# Editing a nanobody against Rad50

The target is the DNA repair protein Rad50 from Arcobacteraceae.

Target sequence: MNAKIKQLKDILEDDALLELDETIKEVSKNIKTEDDKEELQYLKDLKKYFEEVLVAISKDELEVEQAEDILAVLNEMQLEDDI

Starting nanobody sequence: EVQLVESGGGLVQPGGSLRLSCAASGFTFSSYYMYWVRQAPGKGLEWVSEILPGINIKKYPQSVRGRFTISRDNAKNTLYLQMNSLRPEDTAVYYCAKPERPFSDNSDNVEGLVRGQGTLVTVSS

Predicted complex (target, then binder):
């Protein structure tokens, strides 16, 4: 397995999906507004996307360049503020 | 500033082919679900194709499946739609479109998509 693909797999399995599941659980408990519902749907979309990436990795269907692109975007998302 | 600029439309006979292009700028293209939507004269917007960011998953409604192929080139910030076996009912303005947020799936709400100016495709004998 290529080093970038392995890095992506590890980040998704060991960090991003776990954190995302906890966040989905928290938001689901406290829905009050339409904005809350939209945020929950976004989080679910993101989880679905991460799961599909892991499926592609398991089938050896993800290219190194695609993995690099996804890693770059995940890094940018970590830099985005709530404000 | 977000810009989506469609091109490649024109007049074509039934059974013909066209390739649409969309030049994207002002956002991180590779992180967005991208869409083609179309609007036939006097009709609402219709979702035509969807491509996911970062992986090679593409989705189509039954009306175009097997005839249309969406693709993207992240290095060129460009989205494509290859349209084959065109029919008169494919006549419409075709729009390149994106959600407001990265990794967001808008397949159930095409009215919320950000669209370009569109390119006209006319399929007529």
């Amino acid at each position: 397995m290529n080093a970038k693909i392995k890095q992506l797999k590890d980040i998704l399995e060991d960090d991003a999906l776990l954190e995302l599941d906890e966040t989905i659980k928290e938001v689901s408990k406290n829905i009050k507004t339409e904005d809350d519902k939209e945020e929950l749907q976004y989080l679910k979309d993101l989880k679905k996307y991460f799961e599909e990436v892991l499926v592609a990795i398991s089938k050896d269907e993800l290219e190194v360049e695609q993995a690099e692109d996804i890693l770059a975007v995940l890094n940018e998302m970590q830099l985005e503020d709530d404000i | 500033e977000v810009q989506l600029v469609e091109s490649g439309g024109g007049l074509v006979q039934p059974g013909g082919s066209l390739r649409l292009s969309c030049a994207a700028s002002g956002f991180t293209f590779s992180s967005y679900y991208m869409y083609w939507v179309r609007q036939a004269p006097g009709k609402g917007l219709e979702w035509v194709s969807e491509i996911l960011p970062g992986i090679n998953i593409k989705k189509y409604p039954q009306s175009v499946r097997g005839r249309f192929t969406i693709s993207r080139d992240n290095a060129k910030n460009t989205l494509y739609l290859q349209m084959n076996s065109l029919r008169p009912e494919d006549t419409a303005v075709y729009y390149c479109a994106k959600p407001e947020r990265p990794f967001s799936d808008n397949s159930d709400n095409v009215e919320g998509l950000v669209r370009g100016q569109g390119t006209l495709v006319t399929v007529s004998s």

Every structure and every effect on binding described here is computed, not measured.

1. The first candidate edits the binder with Y33->F, G54->F and V110->L. Y33 in CDR1 grazes target Y49, G54 in CDR2 grazes target Y49, L62, Q66 and I70, and V110 in CDR3 has no lasting contact. In a word, the predicted effect is neutral, so the starting design remains the running best. F33 packs against target Y49, while F54 lies against target D69, I70 and V73 and makes a backbone hydrogen bond to Q66. There seems to be room for a large side chain at 54, but added contact need not improve a design.

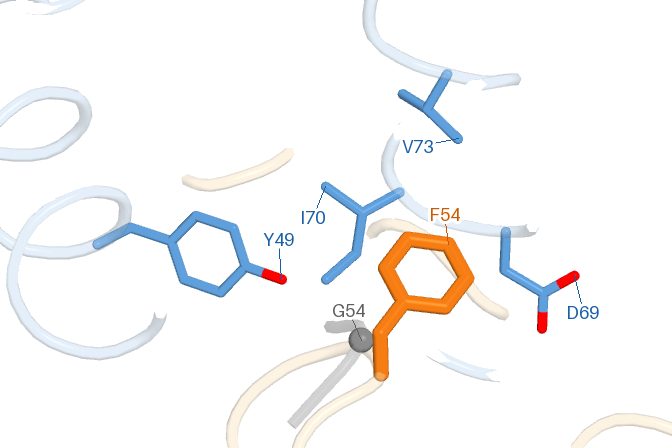
G54->F beside target Y49, D69, I70 and V73, with the old side chain gray, the new one orange and the target's residues blue. Throughout, dashed lines are the polar contacts of just the one model drawn; the discussion ignores those that don't recur across predictions.

2. Next come T28->R, G54->E and F103->T. Binder T28 skims target V73 and E76, G54 makes only light contact, and F103 in CDR3 rests against target L46, Y49, V73 and M77. With these edits present, the binder's hold is predicted to loosen. No reliable bound structure emerges. Threonine probably covers the hydrophobic patch poorly, and glutamate at 54 may be repelled by target D69.

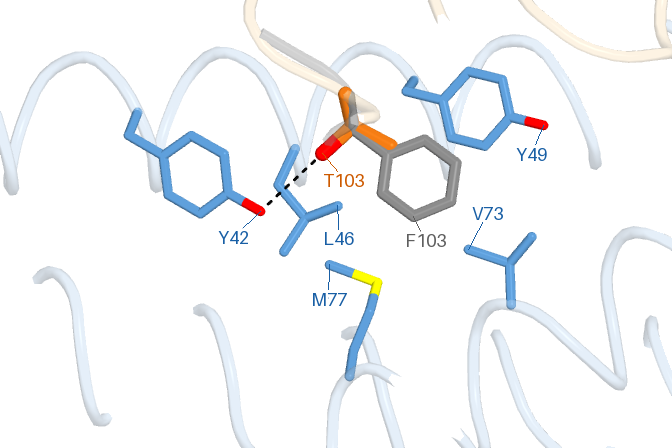
F103->T with target Y42, L46, Y49, V73 and M77.

3. This candidate combines T28->I, R101->Y and D105->S. Binder T28 is peripheral, whereas in CDR3, R101 forms a salt bridge with target E39 and leans on Y42, and D105 pairs with target K48. For this variant, the computed strength of binding shrinks. Its placement on the target is uncertain, but removing the charges behind both salt bridges is a plausible cause.

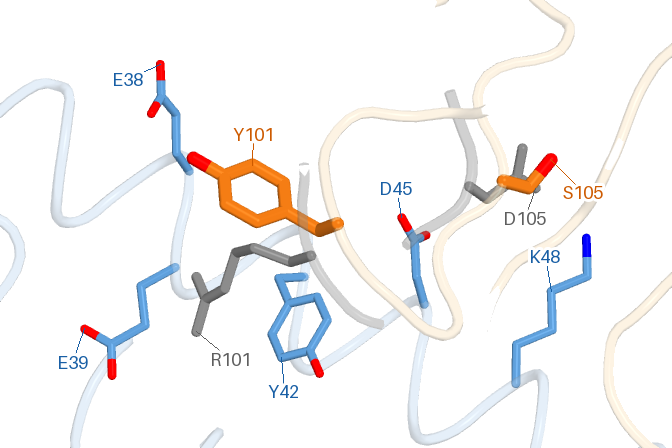
R101->Y and D105->S with target E38, E39, Y42, D45 and K48.

4. The edits are S31->T, G54->L and R101->P. Binder S31 in CDR1 sits against target V73, G54 lies near target I70, and R101 engages target E39 and Y42. Once they are in the sequence, predicted affinity is about unchanged. T31 keeps target V73, L54 reaches I70 and V73, and P101 keeps Y42. The E39 salt bridge goes, as does binder P102's backbone hydrogen bond to target Y42. Elsewhere, binder L52 and K59 engage target E52, and binder S104 hydrogen-bonds to target D45, so gains may offset losses.

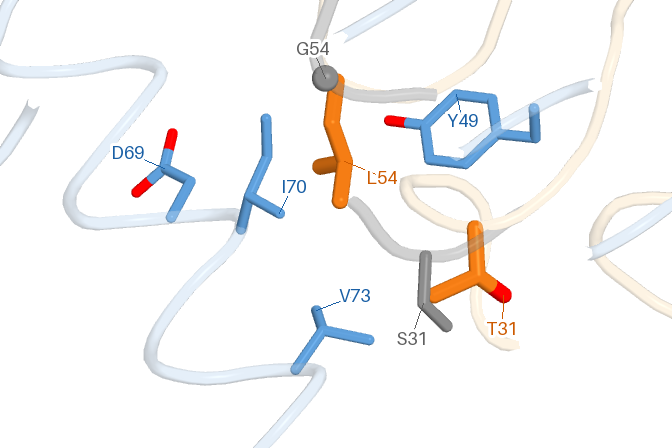
G54->L and S31->T with target Y49, D69, I70 and V73.

5. Here the binder takes S31->K, Y33->F and I55->W. S31 touches target V73, Y33 brushes target Y49, and I55 in CDR2 nestles among target Y49, E52 and V53. The modeling suggests that these edits loosen binding relative to the running best, and it yields no dependable contacts. Tryptophan may be too bulky for the isoleucine's place, though its effect cannot be separated from the others.

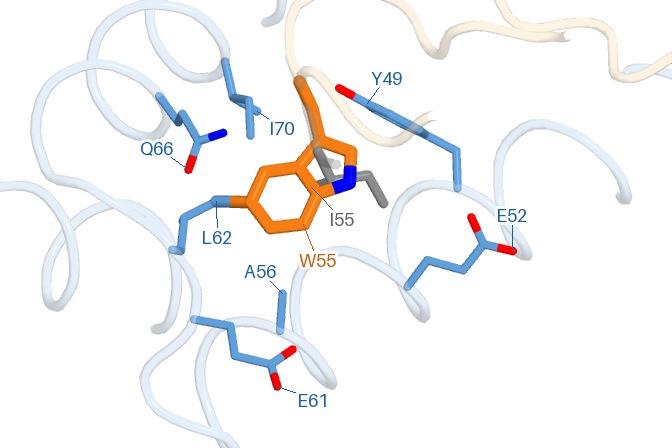
I55->W with target Y49, E52, A56, E61, L62, Q66 and I70.

6. T28->S, I55->T and F103->H alter the binder's peripheral T28 along with I55 and F103, which both press on target Y49. Relative to the running best, they make the nanobody a poorer predicted binder. The complex cannot be modeled with confidence. Replacing two hydrophobic side chains with more polar ones probably weakens packing against the target's helices.

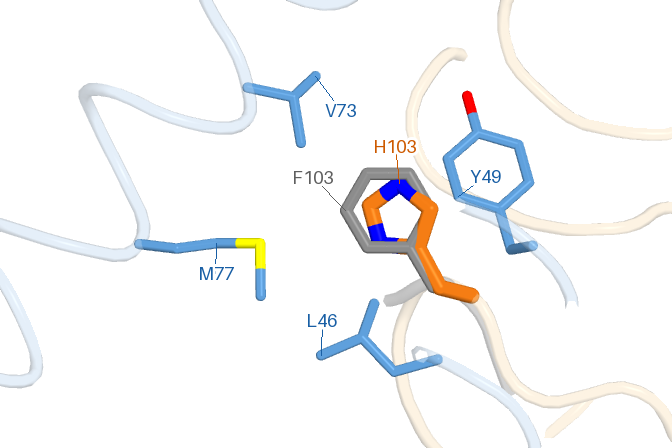
F103->H with target L46, Y49, V73 and M77.

7. The next set is P53->L, G54->I and S104->G. Binder P53 in CDR2 packs against target Y49 and makes a backbone hydrogen bond to it, G54 grazes the same residue, and S104 in CDR3 lies on target Y42. The prediction, in a word, is worse. No clear binding arrangement is found. Losing a proline and gaining a glycine could make both loops more flexible and costlier to order on binding.

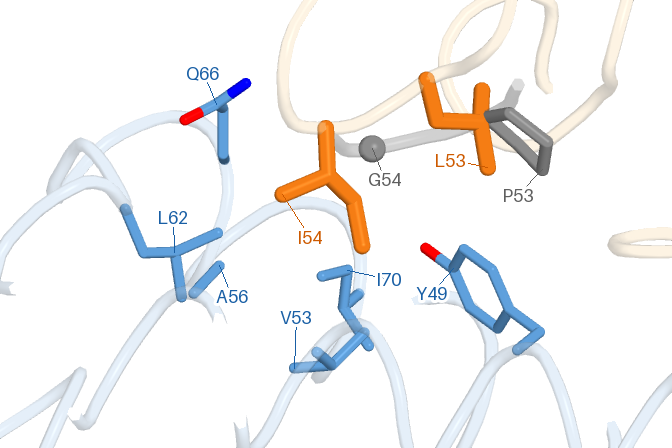
G54->I and P53->L with target Y49, V53, A56, L62, Q66 and I70.

8. This candidate carries T28->D, P102->L and F103->R. Binder T28 lies near target E76, P102 makes a backbone hydrogen bond to target Y42, and F103 covers the patch around target L46 and M77. With these edits in place, the hold on the target is expected to slacken. The new contacts are unresolved, but burying a charged arginine against a hydrophobic surface is likely to be costly.

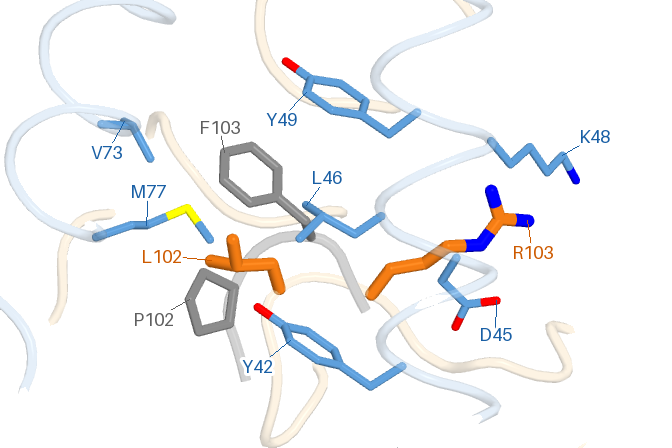
F103->R and P102->L, laid onto the earlier design's pose, with target Y42, D45, L46, K48, Y49, V73 and M77.

9. Now G54->I joins R101->P and V110->L. Binder G54 skims target Q66 and I70, R101 pairs with target E39, and V110 has no steady partner. For this variant, the predicted strength of binding persists. I54 packs against target Q66, D69 and I70, with a backbone hydrogen bond to Q66. P101 keeps target Y42 but gives up the salt bridge, and binder F103 loses target M77. Binder L52, K59 and S104 gain the contacts seen in candidate 4, again suggesting an even trade.

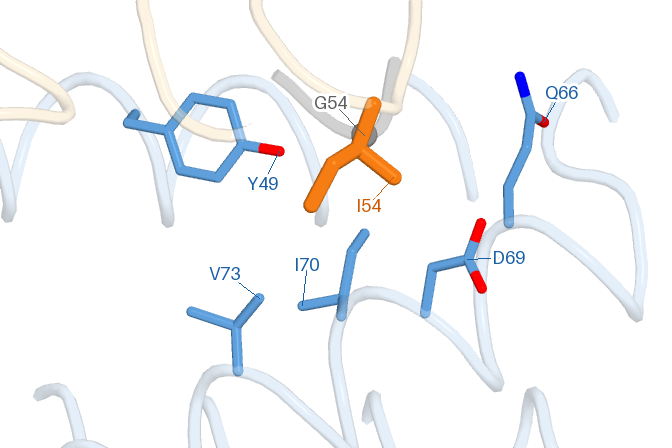
G54->I with target Y49, Q66, D69, I70 and V73.

10. S31->F, P53->L and F103->Y enlarge binder residues that touch target V73, Y49 and the hydrophobic patch, respectively. Once these edits are made, affinity is predicted to be lower, and the binder's position is poorly defined. Crowding is one possible reason. P53->L also appears in candidate 7, which casts suspicion on it without isolating it.

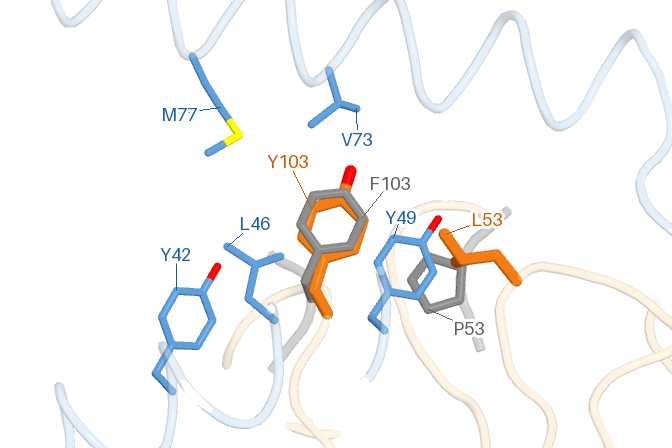
F103->Y and P53->L with target Y42, L46, Y49, V73 and M77.

11. The binder next receives S31->D, R101->N and S104->L. S31 contacts target V73, R101 bridges to target E39, and both R101 and S104 lean on target Y42. Versus the running best, the modeling points to looser binding, with no trustworthy structure of the complex. Adding a negative charge while removing a positive one probably suits this acidic surface badly.

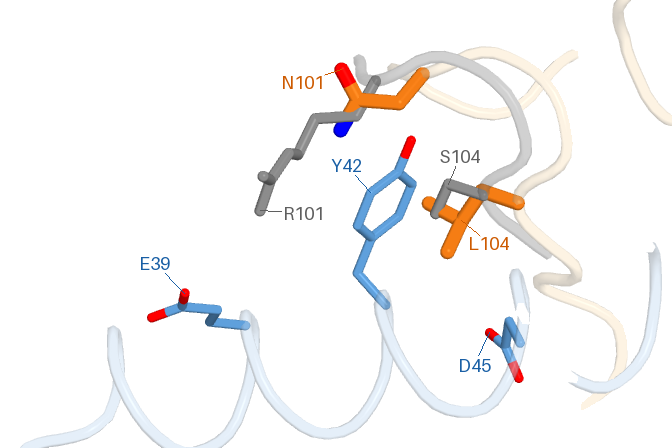
R101->N and S104->L with target E39, Y42 and D45.

12. This candidate has L52->F, I57->R and D105->P. In the binder's CDR2, L52 just reaches target E52 and I57 has no stable contact, while D105 in CDR3 pairs with target K48. Relative to the running best, the edits make a better predicted binder, and all three are carried forward. R57 forms a salt bridge with target E52, which F52 still only brushes. P105 trades the K48 bridge for packing against target D45, and binder S104 gains a hydrogen bond to D45. Either the new charge pair or the fit around D45 could explain the gain.

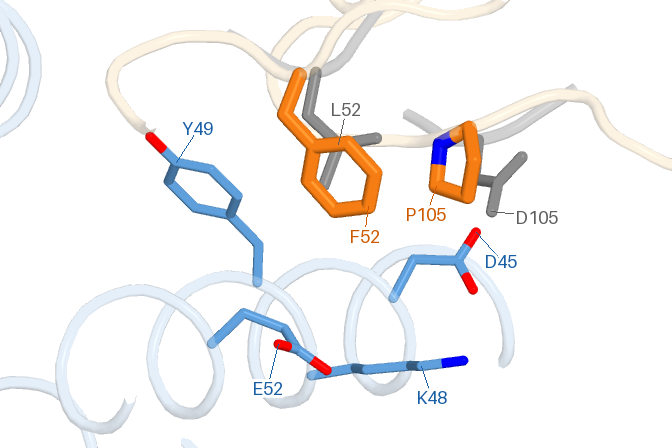
D105->P and L52->F with target D45, K48, Y49 and E52.

13. On the new running best, the edits are R57->N, R101->W and P105->H. Binder R57 and R101 form salt bridges with target E52 and E39, and P105 rests on target D45. Summed up briefly, the prediction is far worse. No convincing complex appears. Losing both arginines probably weakens attraction to the acidic target, and the larger rings in CDR3 may fit poorly.

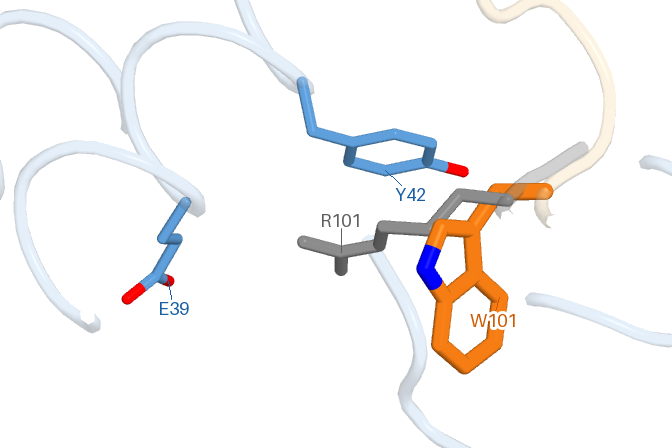
R101->W with target E39 and Y42.

14. G54->F and R101->P come with P105->D, which restores the starting aspartate. Binder G54 lightly touches target Q66 and I70, R101 engages target E39 and Y42, and P105 meets target D45. With all three present, the predicted hold loosens, and the binding geometry is uncertain. F54 and P101 each appear alongside D105 in earlier neutral candidates, so their combination or the new background may matter. The contacts do not explain this result.

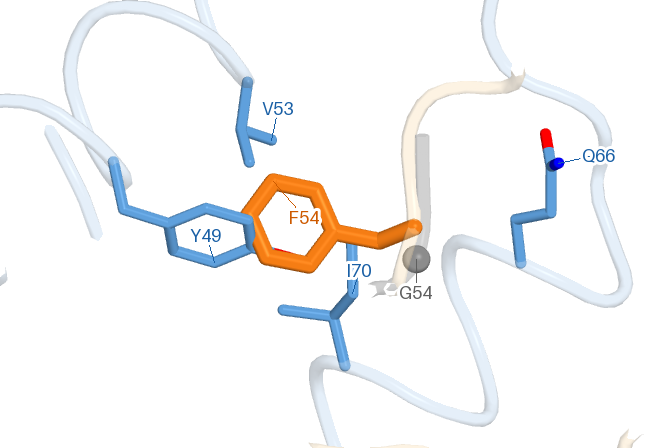
G54->F, laid onto the earlier design's pose, with target Y49, V53, Q66 and I70.

15. Next are Y33->F, F103->W and P105->K. In the running best, binder Y33 packs against target Y49, F103 covers the hydrophobic patch, and P105 touches target D45. For this variant, the computed strength of binding shrinks sharply, and the binder cannot be placed reliably. Tryptophan may overfill the patch, and lysine at 105 could repel target K48.

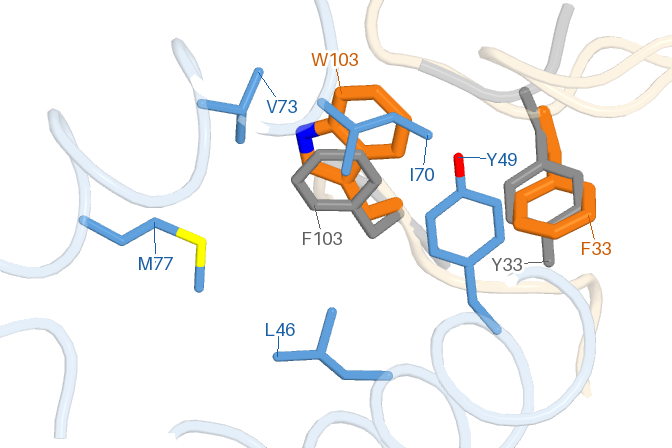
F103->W and Y33->F with target L46, Y49, I70, V73 and M77.

16. This candidate combines G54->L, R57->V and P105->D. Binder G54 grazes target Y49, L62, Q66 and I70, R57 pairs with target E52, and P105 lies on target D45. Once these edits are in, predicted affinity is much higher, and the candidate becomes the running best. L54 packs against target D69 and I70 and makes a backbone hydrogen bond to Q66, which binder N56 now also hydrogen-bonds. D105 regains target K48 and adds a backbone hydrogen bond to D45. These gains apparently outweigh V57's faint contact with target E52 and binder Y33's lost packing on target Y49. Since L54 also occurs in a neutral candidate and P105->D in a poorer one, context seems to matter.

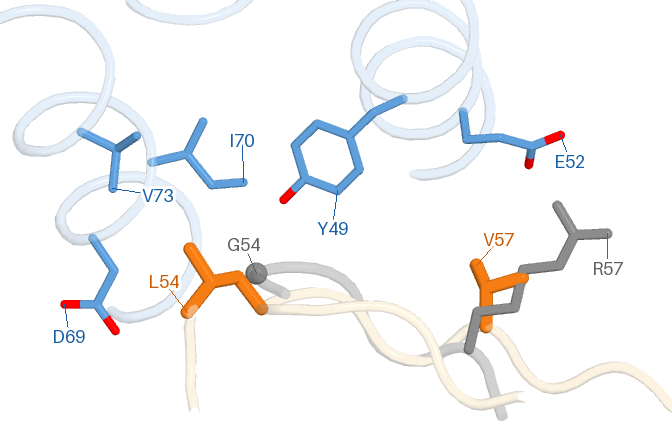
G54->L and R57->V with target Y49, E52, D69, I70 and V73.

17. The edits are S31->K, F52->V and N56->G. In the running best, binder S31 has no steady contact, F52 lies against target E52, and N56 hydrogen-bonds to target Q66. The modeled complex suggests that they tighten binding, and they are kept. K31 forms a salt bridge with target E76, V52 and Y33 pack against target Y49, and G56 makes no lasting contact. Binder S104 and D105 add packing on target D45 and K48, although I55 leaves target Y49 and D105 loses its backbone bond to D45. The new charge pair and the repacking around Y49 may both help, though K31 does not rescue candidate 5.

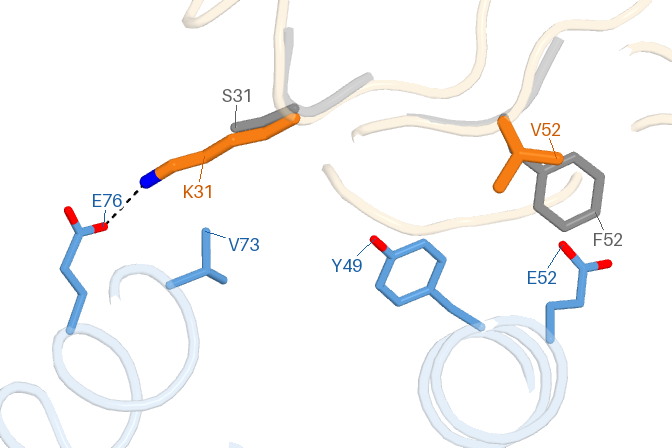
F52->V and S31->K with target Y49, E52, V73 and E76.

Candidate 17 is the best design overall, with a confidently modeled interface and far better predicted binding than the start. Its net edits are S31->K, L52->V, G54->L, N56->G and I57->V.

Final sequence: EVQLVESGGGLVQPGGSLRLSCAASGFTFSKYYMYWVRQAPGKGLEWVSEIVPLIGVKKYPQSVRGRFTISRDNAKNTLYLQMNSLRPEDTAVYYCAKPERPFSDNSDNVEGLVRGQGTLVTVSS

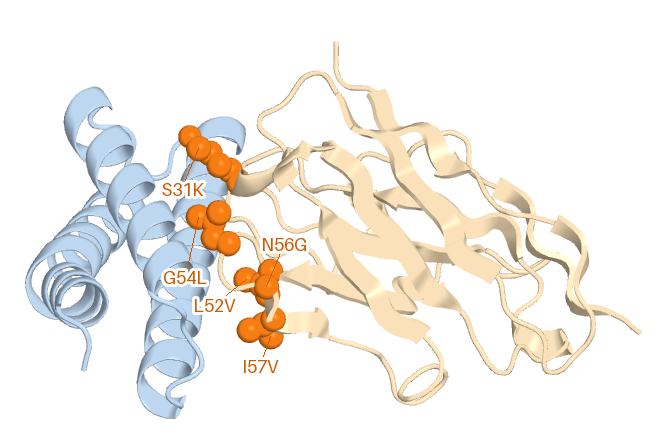
The whole final complex, with the target pale blue, the binder pale orange and the side chains that differ from the start as orange spheres.

Against this mostly helical site, the predictions favor a hydrophobic center ringed by complementary charges. At the center, binder F103 covers target Y49, V73 and M77, while binder Y33, V52 and P53 gather around Y49. Aliphatic side chains at binder 54 and 55 extend the packing to target V53, L62, D69 and I70, with backbone hydrogen bonds to Q66. Around them, the favored design sets positive residues at 31, 59 and 101 against target E76, E52 and E39, and aspartate at 105 against target K48. Binder P102 and the small, polar S104 hydrogen-bond to target Y42 and D45.

The predictions argue against replacing binder F103, even with another aromatic residue, or disturbing P53, I55 or S104. Every candidate that does so fares worse, though always with other edits present. They also discourage acidic residues near the target's acidic side chains, and giving up a salt bridge without gaining contacts elsewhere.